# Editing a nanobody against 7,8-dihydroneopterin aldolase

A protein surface that mixes aromatic rings, exposed backbone and positively charged side chains poses a problem of balance. A binder has to cover the nonpolar parts, yet every polar group it buries gives up water and needs a partner in return. The site considered here, on 7,8-dihydroneopterin aldolase from Clostridia, presented all of these features to a nanobody.

Target sequence: MDRIKITGLRVFAYHGVLDREQEEGQPFVLDLILGVDLEKPCRTDQVEDTINYAEVCDVVRDAMTGCKYRLIERAAQEVASKLLRKYEDLEEVTVILKKPRAPIPADFEMVAVEITRRREGIHHA

Starting nanobody: QLQLVESGGGLVQAGGSMRLSCAASRNIWDDGVGWHRQAPGKQRELVAKIQVGHTNYADSVKGRFTISRDNTKNTVYLQMNSLKVEDTAVYYCAAYDPYRDEEYWGQGTQVTVSS

Residues are numbered sequentially along each chain, without an antibody numbering scheme. All structures and outcomes are computed predictions, untested by experiment.

In the starting model, all three binding loops (CDR1, CDR2 and CDR3) converged around target F12. Each step made one edit to the reference, meaning the best design up to that point.

## Step 1: Y99N

Asparagine replaced Y99 in CDR3, which lay against target R10 and P27 and hydrogen-bonded to the backbone of target V11 and F12. With Y99N installed, the nanobody was predicted to be an inferior binder. It could not be placed reliably, so lost ring packing was only a plausible cause.

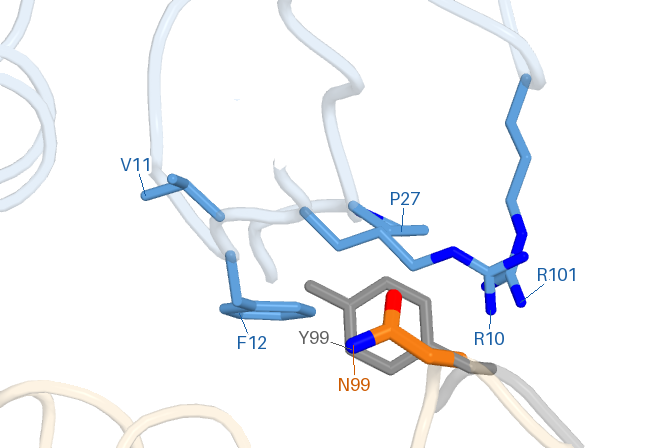
The Y99N edit near target R10, V11, F12 and P27, with the old side chain gray, the new one orange and target residues blue. Here and below, any dashes link polar atoms that lie close in one sampled model; the text follows the consensus of the predictions, so the two can differ.

## Step 2: H54W

H54 in CDR2, which rested on target Y14 and K68, became tryptophan. Following H54W, the modelled complex showed impaired binding. Its geometry was uncertain, though the larger ring system may have been hard to accommodate.

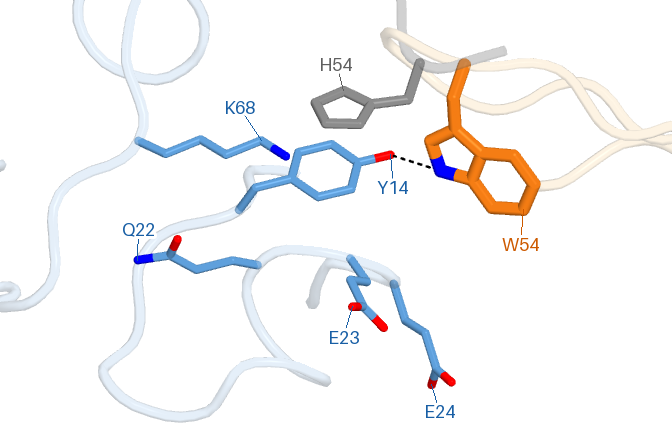
The H54W edit with target Y14, Q22, E23, E24 and K68.

## Step 3: D30E

Glutamate replaced D30 in CDR1, which touched target V11 and F12, hydrogen-bonded to the F12 backbone and formed a salt bridge with target R61. The variant's predicted engagement with the target faded. No dependable structure emerged, but because the charge was unchanged, the extra methylene may have displaced the hydrogen-bonding group.

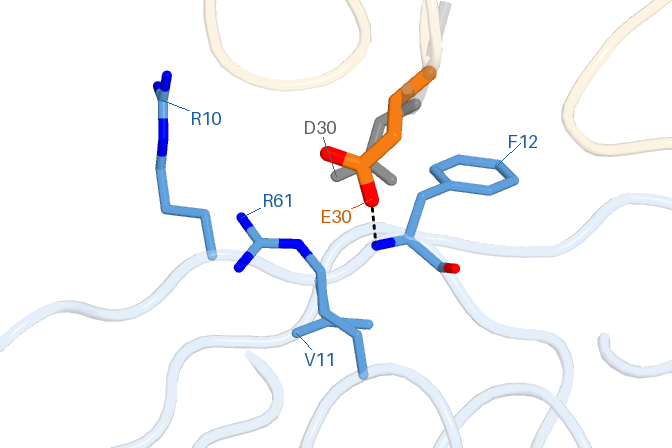
The D30E edit with target R10, V11, F12 and R61.

## Step 4: Y99D

Binder Y99, packed against target R10 and P27, became aspartate. With this edit, the nanobody was expected to bind less well. Its placement was unresolved. A negative charge, even with target R10 nearby, apparently could not substitute for the ring.

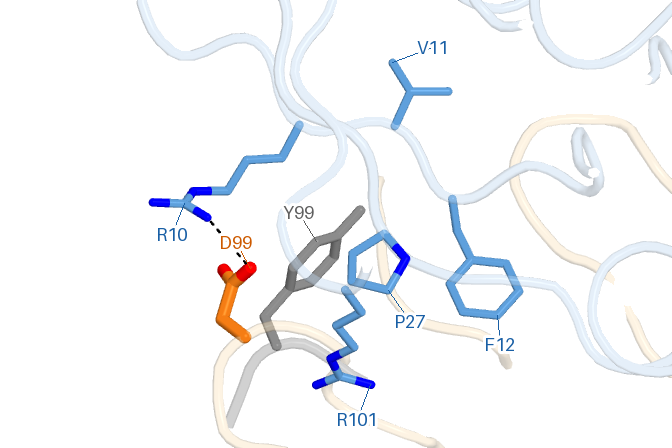
The Y99D edit with target R10, V11, F12, P27 and R101.

## Step 5: H54F

Phenylalanine took the place of binder H54 beside target Y14 and K68. Following H54F, computed binding was impaired. The model settled on no trustworthy arrangement, but together with H54W, the result suggested that aromatic character alone was insufficient here.

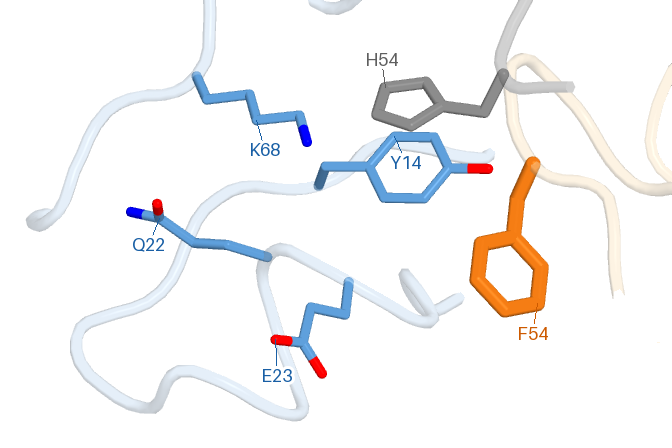
The H54F edit with target Y14, Q22, E23 and K68.

## Step 6: Y99R

Arginine replaced binder Y99 at its contact with target R10 and P27. Engagement was predicted to weaken. The new contacts could not be established, although a flexible cation would plausibly pack less well than a ring and be repelled by target R10.

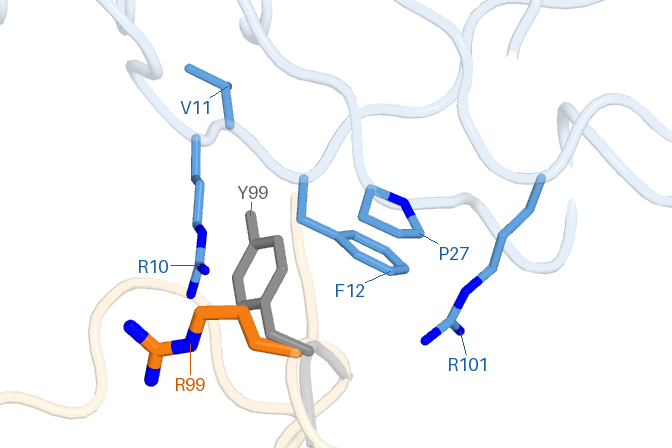
The Y99R variant laid onto the earlier design's pose, with target R10, V11, F12, P27 and R101.

## Step 7: H54I

Binder H54, in contact with target Y14 and K68, became isoleucine. With H54I installed, the nanobody was modelled as a poorer binder, and the starting design remained the reference. The bound position was too uncertain to reveal a cause.

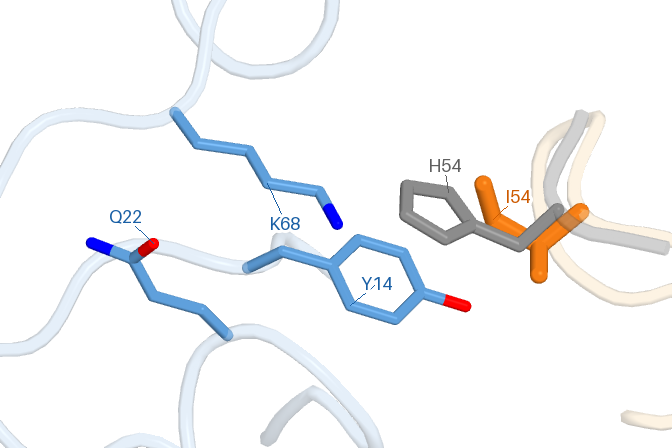
The H54I edit with target Y14, Q22 and K68.

## Step 8: Y99F

This edit removed the hydroxyl from binder Y99, the residue that packed against target R10 and P27 and hydrogen-bonded to the target backbone. Following Y99F, the complex showed greatly improved predicted binding, and the variant became the reference.

F99 lost the hydrogen bonds, kept the packing and also lay against target V11. The hydroxyl may have cost more to strip of water than its bonds repaid. Taken with the asparagine, aspartate and arginine variants, this pointed to a preference for a nonpolar ring.

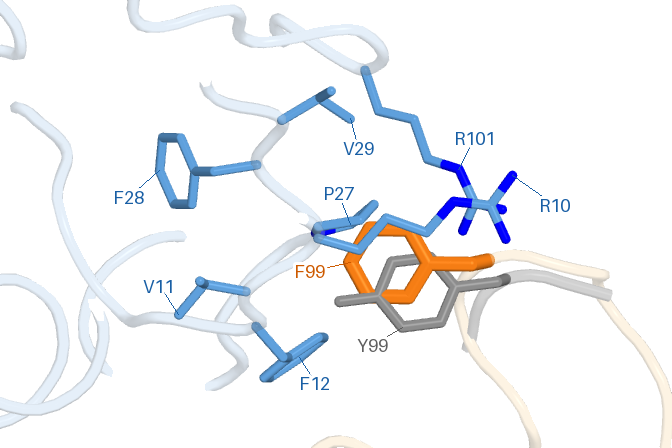
The Y99F edit with target R10, V11, F12, P27, F28 and V29.

## Step 9: R100E

Glutamate replaced R100 in CDR3, whose positive charge sat close to that of target R10. The variant's predicted engagement intensified, making Y99F+R100E the reference. E100 formed a salt bridge with target R10, so the gain probably came from turning a repulsion into an attraction.

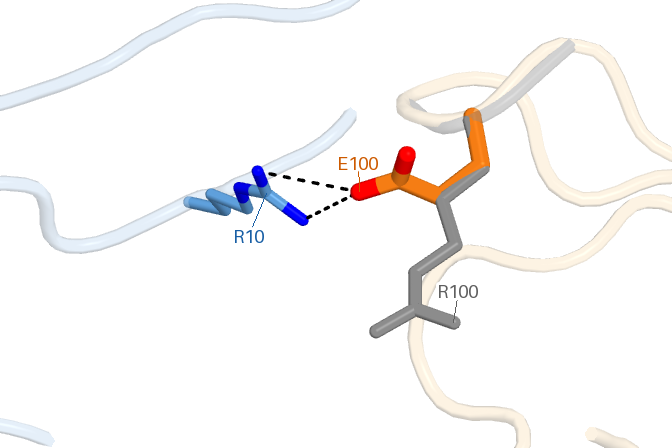
The R100E edit with target R10.

## Step 10: H54G

Binder H54, which in this reference packed only against target Y14, became glycine. With H54G installed, the nanobody was predicted to be a far inferior binder. No reliable complex was obtained. Removing the side chain presumably sacrificed the Y14 contact and may also have loosened CDR2.

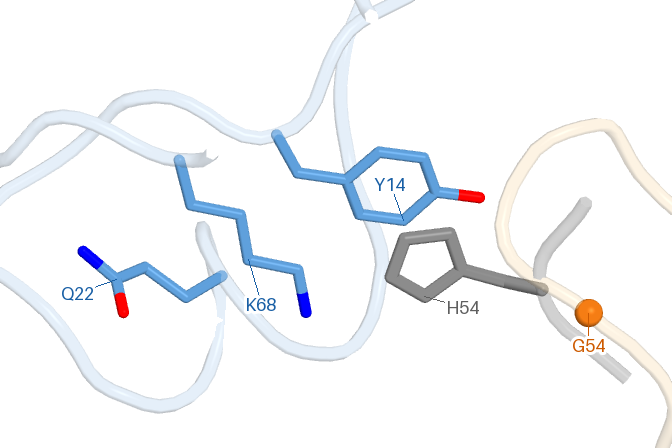
The H54G edit with target Y14, Q22 and K68.

## Step 11: H54I

Isoleucine again replaced binder H54 against target Y14, now in the Y99F+R100E background. Following the edit, modelled binding was impaired. I54 still touched Y14, so the contacts alone did not explain the decline. Histidine's compact, flat and polar ring may have offered a fit that none of its replacements matched.

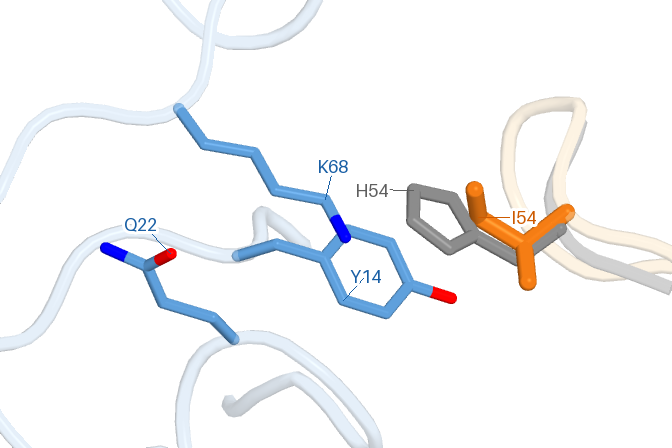
The H54I edit beside target Y14, Q22 and K68.

## Step 12: P98F

Phenylalanine replaced P98 in CDR3, which rested on target F12 and made a backbone hydrogen bond to target R101. Predicted engagement faded sharply. Both interactions survived, and binder V52 even gained contact with target Y14, leaving the loss unexplained. One possibility was that proline's restricted backbone had held the loop in a favorable shape.

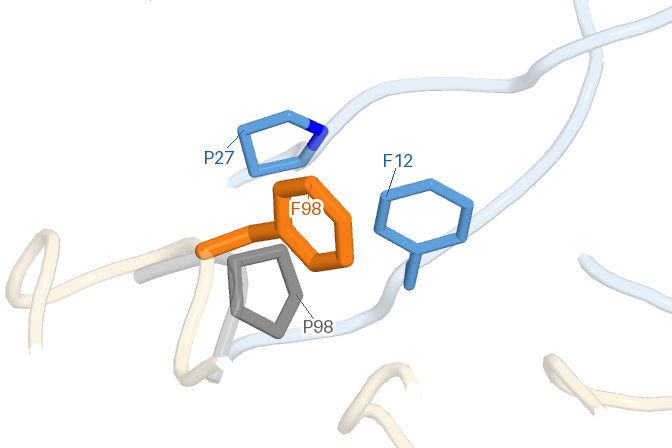
The P98F edit with target F12 and P27.

## Step 13: D30N

Binder D30, which contacted target V11 and F12 and paired with the charge of target R61, became asparagine. With D30N installed, the nanobody was predicted to be a superior binder, and D30N+Y99F+R100E became the reference.

N30 gave up the salt bridge but kept the packing, and it hydrogen-bonded to the backbone of target R10 as well as F12. Binder F99 also reached target F28. Unlike a carboxylate, an amide can both donate and accept hydrogen bonds. That ability, without the added length of glutamate, probably suited the exposed strand.

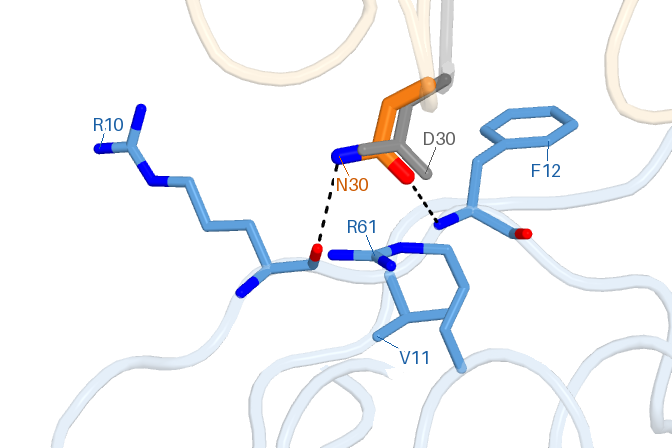
The D30N edit with target R10, V11, F12 and R61.

## Step 14: Y96W

Tryptophan replaced Y96 in CDR3, which only grazed target R101. Following Y96W, computed binding was essentially unchanged, and the edit was not carried forward. W96 merely brushed target F12, suggesting that either ring was too peripheral to matter much.

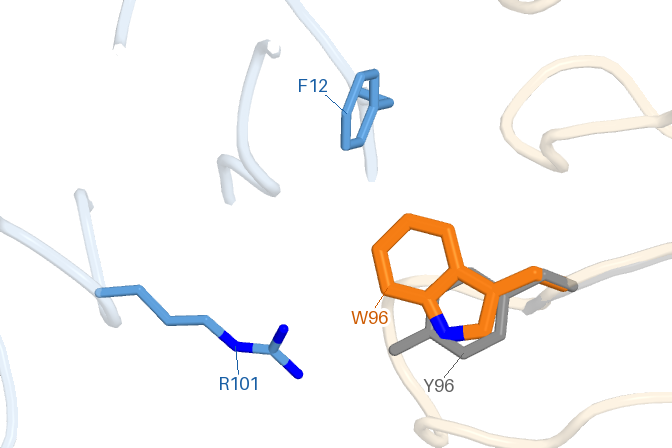
The Y96W edit with target F12 and R101.

## Step 15: Q51S

Serine replaced Q51 in CDR2, which packed against target F12 and made a backbone hydrogen bond to target Y14. The variant's engagement was expected to fade. S51 kept only a glancing contact with Y14, while the backbone hydrogen bond passed to binder V52. The short side chain probably left F12 less well covered.

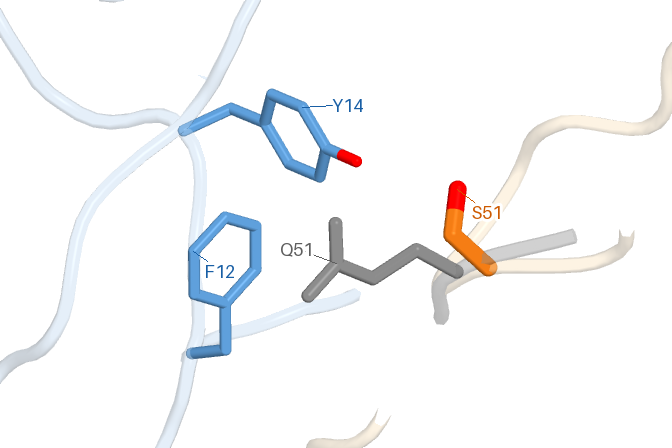
The Q51S edit with target F12 and Y14.

## Step 16: Q51F

Binder Q51, spanning target F12 and Y14, became phenylalanine. With Q51F installed, the nanobody was modelled as a much poorer binder. F51 still met F12, but the hydrogen bond to Y14 disappeared. Binder F99 also lost target F28, and binder D101 lost its salt bridge to target R101. The bulky ring may therefore have shifted the wider interface.

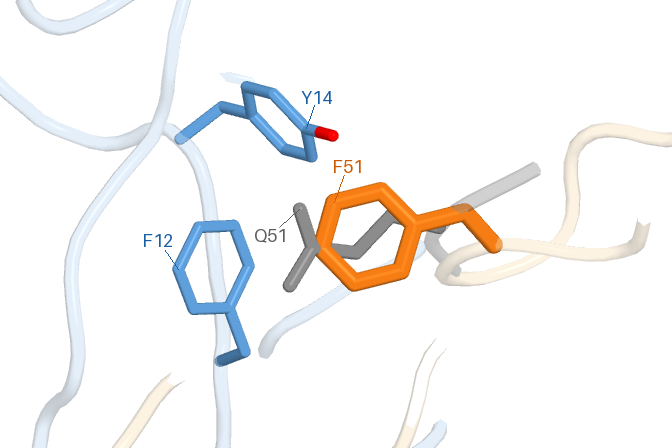
The Q51F edit with target F12 and Y14.

## The final design: D30N+Y99F+R100E

The best design overall was D30N+Y99F+R100E. It was predicted to bind far better than the start, and its interface was modelled with confidence.

Final nanobody: QLQLVESGGGLVQAGGSMRLSCAASRNIWNDGVGWHRQAPGKQRELVAKIQVGHTNYADSVKGRFTISRDNTKNTVYLQMNSLKVEDTAVYYCAAYDPFEDEEYWGQGTQVTVSS

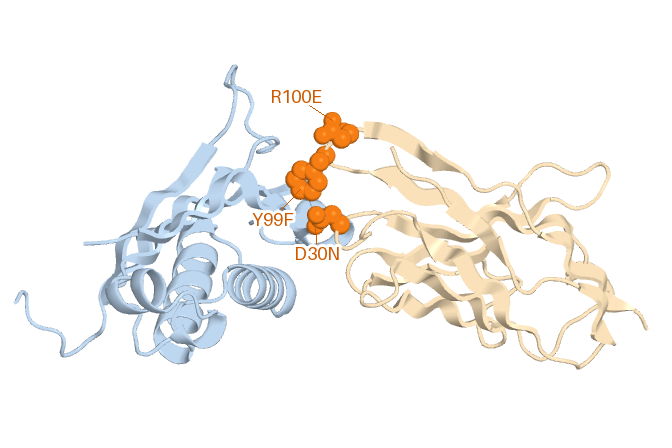
The whole final complex, with the target pale blue, the binder pale orange and the side chains that differ from the start as orange spheres.

## What this target wants from a binder

The predictions favored a binder matched to the target strand running from R10 to F12. At binder position 99 they preferred a nonpolar ring, set against target R10, V11, P27 and F28. At position 30 they preferred a short, neutral amide bonded to the target backbone. Acidic residues at binder positions 100 and 101 paired with target R10 and R101, respectively, although only position 100 was varied.

Around this core, the models favored keeping binder Q51 and P98 on target F12, and binder H54 on target Y14. Binder W29 and V52 supplied further packing, but alternatives to them were not examined.

The predictions argued against polar or charged side chains at binder position 99, a positive charge at 100 and a longer acid at 30. They also disfavored serine at 51 and large hydrophobic residues at 54. The heaviest predicted penalties came from glycine at 54 and phenylalanine at 51 or 98, so an aromatic neighbor on the target was not in itself a reason to add a ring to the binder.